The binder covered an exposed strand edge of the target, a nucleotidyltransferase from Bacteroidota, together with a neighbouring helix and loops. This surface mixed hydrophobic side chains, several of them aromatic, with acidic and basic ones. Nothing was measured in the laboratory: the structures were predicted, and each effect was judged from how the model rated the interface.

Target sequence: MEEKLKDTLLLICKLLNKFQVRYVLVGGTAVALNGYYRHSITISGELSDKPDIDIWYNPTYENYYNILKVMQELGQDVTEFMEEQTPDPRKSFFKVEFDDFTLDLLPEIKANIKFMEADKRKGTVEFEGTEVHFINYSDLIEDKKATARKKDLEDIERLRDIRGEE

Starting minibinder, 75 residues: VLSESERRRLRRRVRRGMRTAREIFRENPGARRVRLLLPFSRDGRRTWLHLILARRDRDDPDSYRMDVYFTRRDR

Co-folded model of the target and the binder:
Amino acid sequence: MEEKLKDTLLLICKLLNKFQVRYVLVGGTAVALNGYYRHSITISGELSDKPDIDIWYNPTYENYYNILKVMQELGQDVTEFMEEQTPDPRKSFFKVEFDDFTLDLLPEIKANIKFMEADKRKGTVEFEGTEVHFINYSDLIEDKKATARKKDLEDIERLRDIRGEE
Amino acid sequence: VLSESERRRLRRRVRRGMRTAREIFRENPGARRVRLLLPFSRDGRRTWLHLILARRDRDDPDSYRMDVYFTRRDR
């Protein structure tokens, strides 16, 4: 399970780097990168969950079209998006459900943080020659506080325990 | 032309997608468009079901236009 998430992250981040997309990973994947790996588990009942890979991208036109190249490489038909005359990257959310994971492409997060400032503070880790960029600890806490779902509060508590502080 | 089984699955996927998009619009007041790409089997072939939801009214997250179409899926 952890190995599968790592392989998925490498695939996605390799493509993001190949097409020069400015991004930071957020959400549960960022919790794992700031501390411990987390994965989705089938809960009791009849539903199963897939990992969500949440990517916050800088919503410029250049970055938006580079994301479309990533989507095309992932097997998406992006023709309609490429031909759109007045796209608005700042207001465009993508959610792609693959068999093994869900990819969320977000032009904004809930915290009141500018992308360029978060990008300057971002964490970077290298797996098998591939750089992986993710939101840093402090910004992640702020985003989780702003979202304030039960899962997000649990993530905050866990992140604080990892650092052994407040 | 979709079979009855495919029509039933499509209705479920569209309803779920609409719920997802409504949540995104509610949580993001500035959002104008949500693009959902969902797996869907059609005629024994794997496709992407595209749901493109565009907000009609900034003050009502339940007011939107939806475009639905399929593309081939390589993965």

In the starting model, the binder's first strand and the loop before it formed backbone hydrogen bonds with target Lys91, Phe93, Lys95 and Glu97. The binder's helix lay against target Phe93, Lys95 and Lys110, while its other strands reached Gln76, Asp77, Glu80 and the stretch from Val96 to Asp99.

## Round 1: P39A

Binder Pro39, in the first strand, rested against target Glu97 and was changed to alanine. The variant scored below the starting design and was dropped. It could not be placed reliably on the target, so its contacts were unknown. Proline restricts the backbone and may have held this part of the strand in a suitable shape.

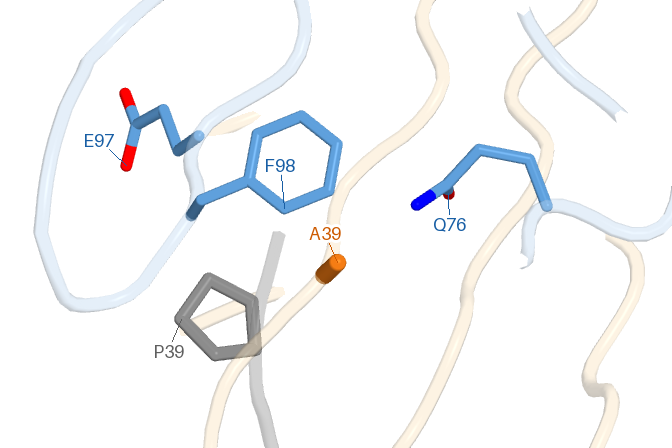
P39A, with the old side chain in gray, the new one in orange, and target Gln76, Glu97 and Phe98 in blue. The close-ups each come from a single predicted structure, whose polar contacts are dashed; some don't hold up in repeat predictions, and the text doesn't count them.

## Round 2: L37M and P39L

Binder Leu37, which touched target Gln76 and Val96 and paired its backbone with Lys95 and Glu97, became methionine, while Pro39 became leucine. Together the mutations were predicted to diminish binding, and the starting design stood. No dependable binding arrangement emerged, and neither mutation could be blamed alone.

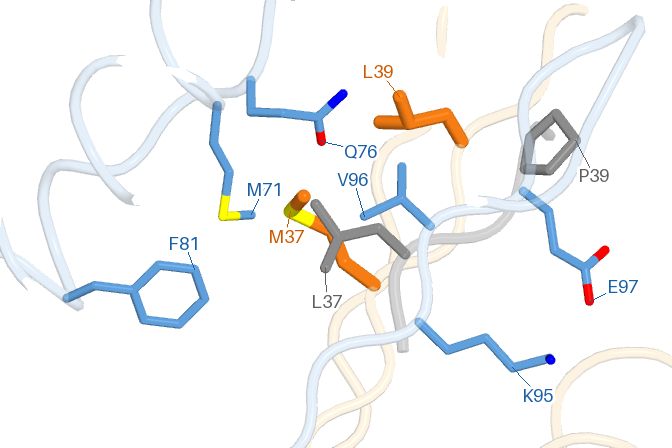
L37M and P39L, laid onto the earlier design's pose, near target Gln76, Phe81, Val96 and Glu97.

## Round 3: L37I

Binder Leu37, beside target Gln76 and Val96, was next changed to isoleucine. This variant scored far above the starting design and became the best design so far. Ile37 kept the leucine's contacts and added target Phe81, although binder Trp48 lost touch with target Val96. Isoleucine branches close to the backbone and favors strands, so it may have steadied the pairing while fitting the hydrophobic patch better.

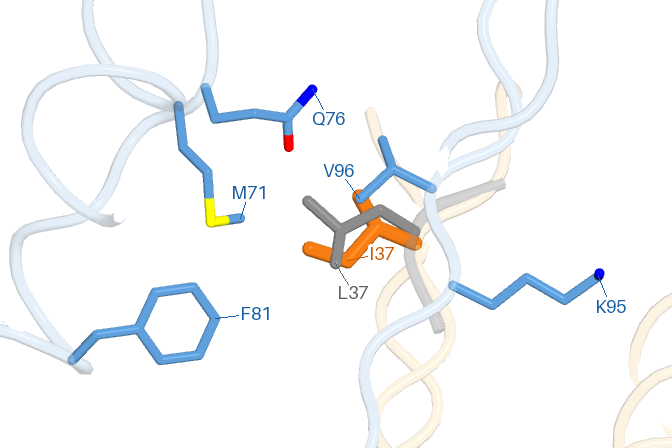
L37I among target Met71, Gln76, Phe81, Lys95 and Val96.

## Round 4: P39S and Y69F

Serine replaced binder Pro39, next to target Glu97, and phenylalanine replaced Tyr69, a third-strand residue that lay against target Glu80 and hydrogen-bonded to it. The pair was predicted to be severely damaging and was discarded. The binder's placement became uncertain. Loss of the proline's rigidity, the tyrosine's hydroxyl or both could have been responsible.

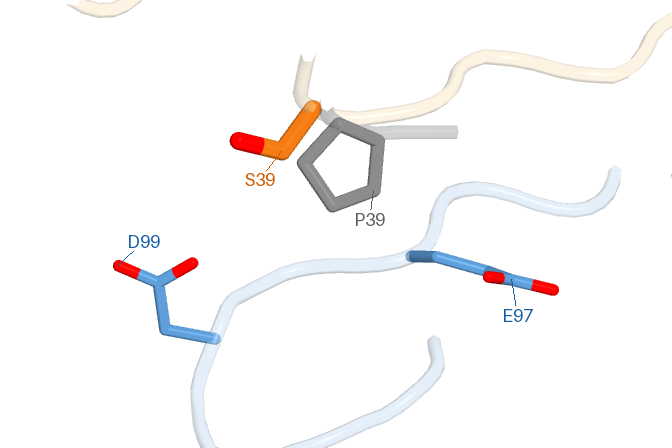
P39S beside target Glu97 and Asp99.

## Round 5: P39K

Binder Pro39, in contact with target Glu97, was mutated to lysine. The result scored far below the best design so far, and the model offered no trustworthy complex. A positive charge evidently did not substitute for proline, even beside an acidic residue, which again suggested a role for backbone shape.

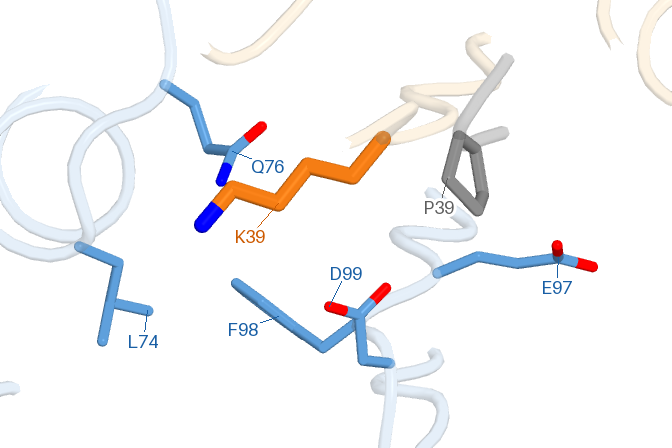
P39K near target Gln76, Glu97, Phe98 and Asp99.

## Round 6: R33Q and W48L

Binder Arg33, in the first strand, formed a salt bridge with target Glu84, and Trp48, in the second, leaned on target Gln76 and Phe98. Changing them to glutamine and leucine, respectively, was predicted to diminish binding, and neither was kept. Gln33 retained the backbone hydrogen bonds but lost the salt bridge, and the smaller Leu48 reached only Gln76. Either loss might have accounted for the decline.

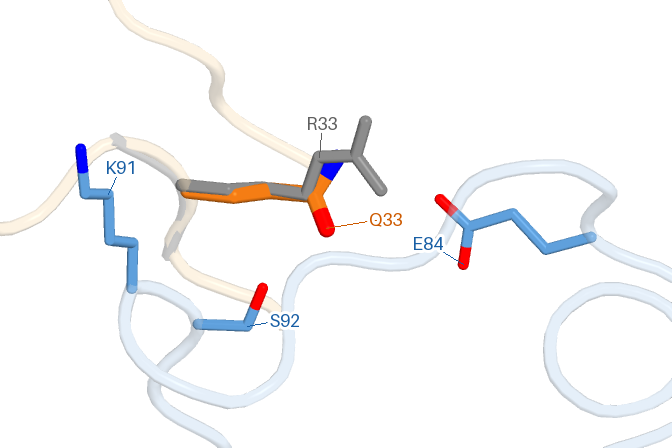
R33Q with target Glu84, Lys91 and Ser92.

## Round 7: L38F

Binder Leu38, a first-strand residue lying against target Glu97, became phenylalanine. The mutation was predicted to be tolerated, without benefit, and was not carried forward. Phe38 still touched Glu97, and binder Trp48 gained a hydrogen bond to the backbone of target Gly75. The ring apparently did much the same job as leucine.

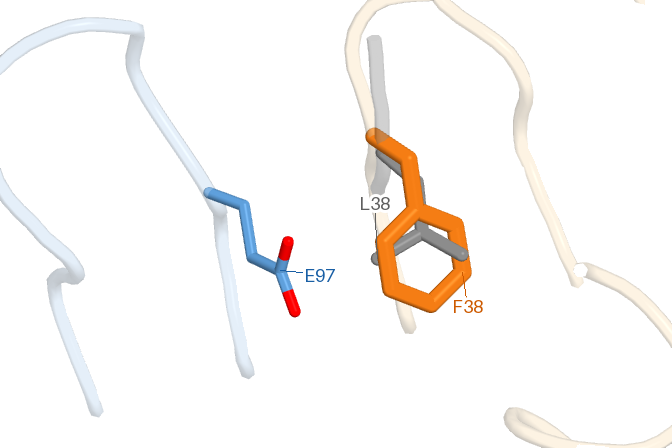
L38F next to target Glu97.

## Round 8: R35Q

Glutamine replaced binder Arg35, which extended from the first strand across target Phe81 and Phe94 and formed a salt bridge with Glu84. The variant scored about level with the best design so far and was set aside. Gln35 lost the salt bridge but kept both aromatic neighbours and the backbone pairing, suggesting that charge was dispensable here.

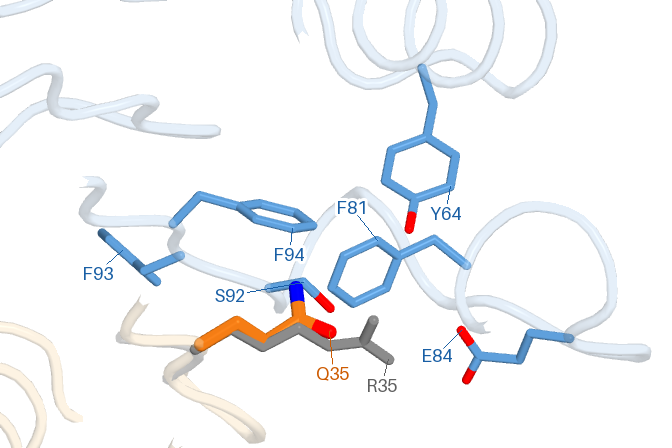
R35Q among target Tyr64, Phe81, Glu84 and Phe94.

## Round 9: R16M

Arg16, on the binder's helix, formed a salt bridge with target Glu97 in the best design so far and was changed to methionine. Predicted binding was essentially unchanged, and arginine stayed. Met16 made no persistent contact with the target, so the ion pair had probably contributed little.

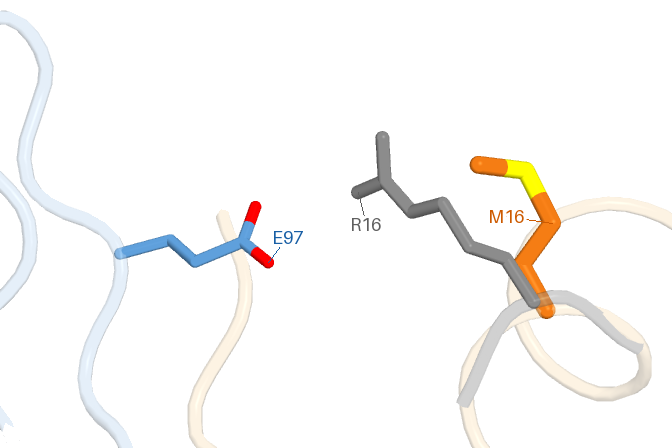
R16M and target Glu97.

## Round 10: E23R and L36Y

Binder Glu23, a helix residue salt-bridged to target Arg149, became arginine, and first-strand Leu36, which touched target Lys95, became tyrosine. The combination was predicted to be neutral and was not adopted. Arg23 brought a like charge near Arg149, whereas Tyr36 kept Lys95 and added packing and a hydrogen bond with target Glu97. Binder Trp48 also bonded to the backbone of target Gly75. Gains and losses may have cancelled, or all may have been small.

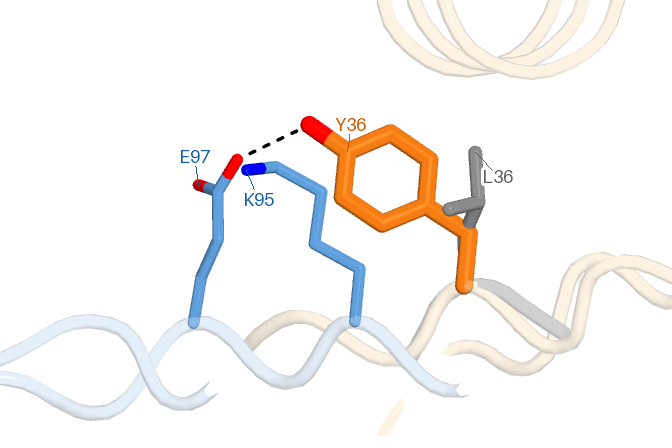
L36Y beside target Lys95 and Glu97.

## Round 11: R35H

Binder Arg35, with its contacts to target Phe81, Phe94 and Glu84, was now changed to histidine. This was predicted to boost binding, and the variant, which also carried L37I, became the best design so far. His35 gave up the Glu84 salt bridge while keeping both phenylalanines and the backbone bonds to target Phe93 and Lys95. Glutamine had done the same without benefit, so the contacts alone did not explain the gain. A compact, flat ring may have fitted the aromatic pair better.

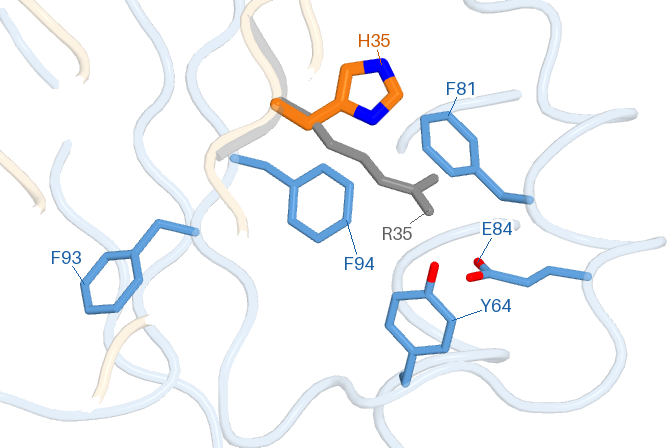
R35H among target Tyr64, Phe81, Glu84, Phe93 and Phe94.

## Round 12: E27R

Glu27, on the binder's helix, by now formed a salt bridge with target Arg149, and mutation to arginine reversed its charge. The variant scored neither above nor below the best design so far, which was retained. Arg27 lay against Arg149 despite their like charges and made a hydrogen bond involving backbone with target Lys110. These contacts may have offset the lost bridge, or the bridge may have mattered little.

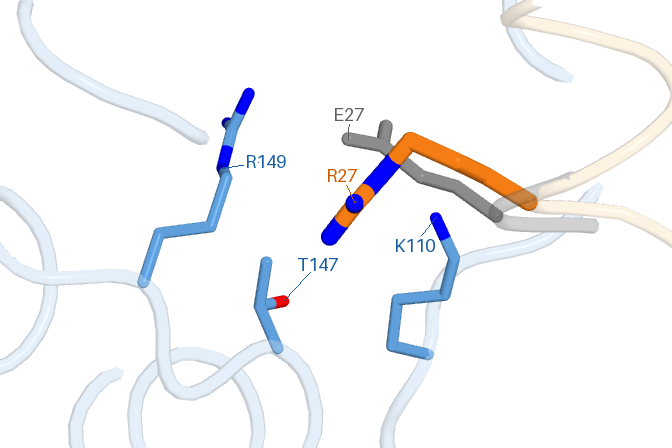
E27R near target Lys110, Thr147 and Arg149.

## Round 13: L38H

Histidine replaced binder Leu38, the strand residue alongside target Glu97. The mutation was predicted to diminish binding sharply and was rejected. His38 still touched Glu97, so the contacts left the drop unexplained. Since phenylalanine had been tolerated, a ring as such was unlikely to be the cause.

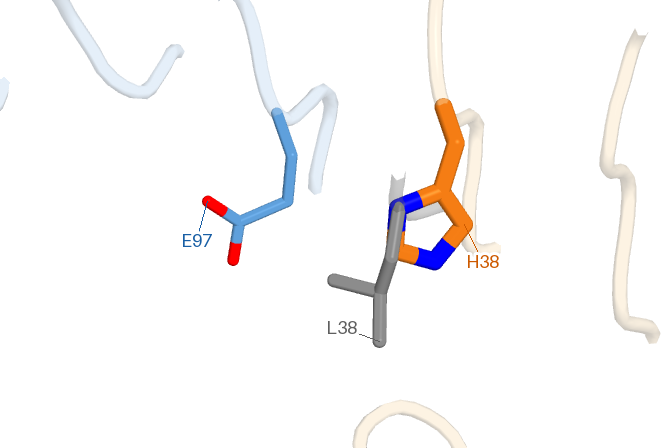
L38H next to target Glu97.

## Round 14: I37F

Binder Ile37, nestled against target Gln76, Phe81 and Val96, was enlarged to phenylalanine. The two designs scored about the same, and isoleucine stayed. Phe37 exchanged target Phe81 for Met71 and kept its other contacts, while binder Ile52 picked up Phe81. The patch seemed able to accommodate a larger hydrophobic residue by redistributing contacts.

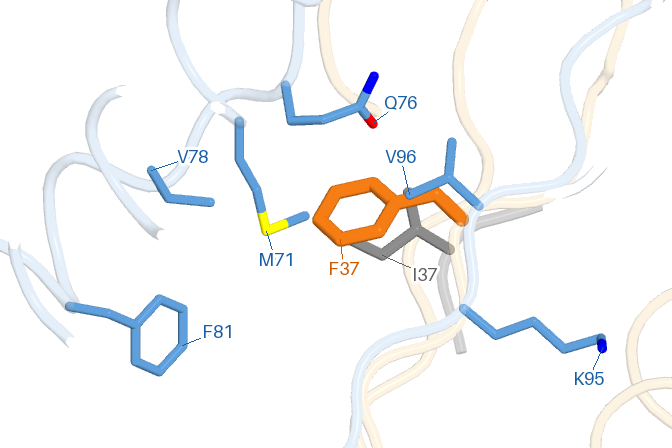
I37F among target Met71, Gln76, Val78, Phe81 and Val96.

## Round 15: R16Y and E27Q

On the binder's helix, Arg16 and Glu27, salt-bridged to target Glu97 and Arg149 respectively, became tyrosine and glutamine. The pair was predicted to be tolerated but brought no advantage and was not kept. Tyr16 touched and hydrogen-bonded to Glu97, Gln27 rested on target Lys110, and binder Arg13 took up a salt bridge with Glu97. As in earlier rounds, neither original bridge appeared essential.

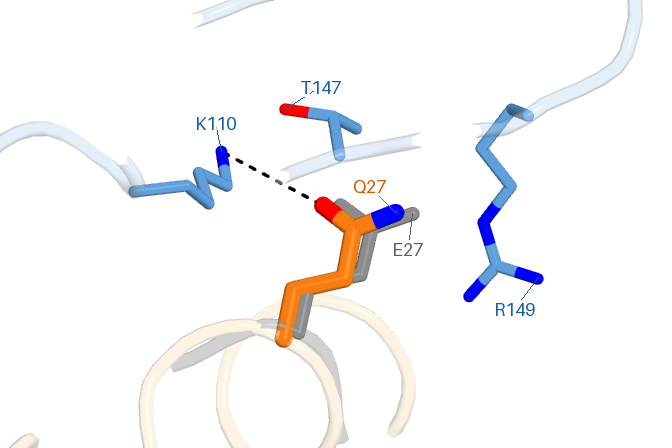
E27Q near target Lys110, Thr147 and Arg149.

## Round 16: L38R

Binder Leu38, adjoining target Glu97, was changed to arginine. Predicted binding held steady, and leucine was retained. Arg38 preserved the contact and added a salt bridge with Glu97, while binder Trp48 bonded to the backbone of target Gly75. Arginine's long aliphatic stem may, like leucine and phenylalanine, have supplied nonpolar surface that histidine could not.

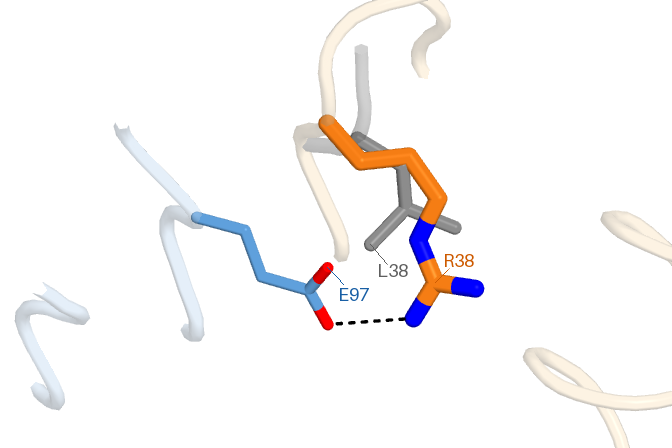
L38R next to target Glu97.

## Round 17: A31V and R32E

In the binder loop before the first strand, Ala31 touched target Phe93, and Arg32 lay against target Lys91 and paired with its backbone. They became valine and glutamate, respectively. The combination was predicted to be advantageous and was carried forward. Val31 reached target Pro107 as well as Phe93, Glu32 added a salt bridge to its Lys91 contacts, and binder Gly30 gained a backbone hydrogen bond to target Glu108. Fuller packing and complementary charge were both plausible causes, but neither mutation was tested alone.

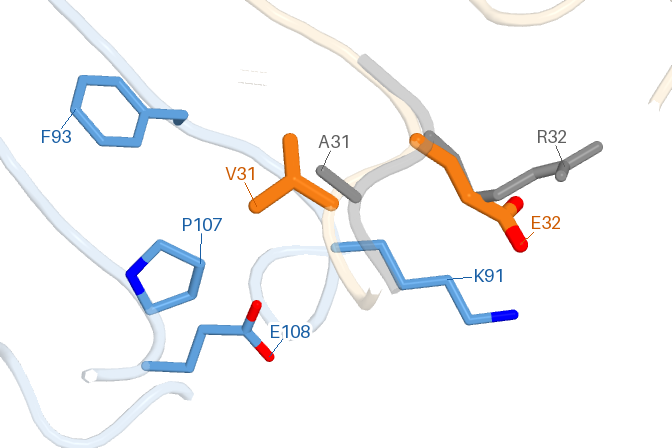
A31V and R32E with target Lys91, Phe93, Pro107 and Glu108.

## The resulting design

The best design overall carried A31V, R32E, R35H and L37I. It scored far above the starting design, and its interface was predicted with confidence.

Final sequence: VLSESERRRLRRRVRRGMRTAREIFRENPGVERVHLILPFSRDGRRTWLHLILARRDRDDPDSYRMDVYFTRRDR

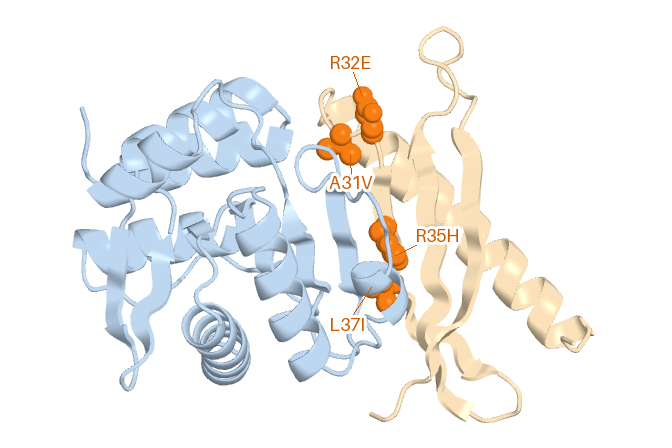
The whole final complex, with the target in pale blue, the binder in pale orange and the side chains that differ from the start as orange spheres.

The predictions favored a binder strand paired with the target's edge from Lys91 to Glu97, with side chains fitted to the adjacent hydrophobic patch. At binder position 37, isoleucine or phenylalanine served well against target Gln76 and Val96. At 35, histidine was preferred to arginine or glutamine against target Phe81 and Phe94. Valine at 31 and glutamate at 32 were favored as a pair, facing target Phe93, Pro107 and Lys91. Binder position 38 accepted leucine, phenylalanine or arginine, and helix positions 16 and 27 did not need their salt bridges.

The predictions argued against histidine at binder position 38, against giving up Arg33 and Trp48 together, and against replacing Pro39, since every variant lacking that proline scored below its parent.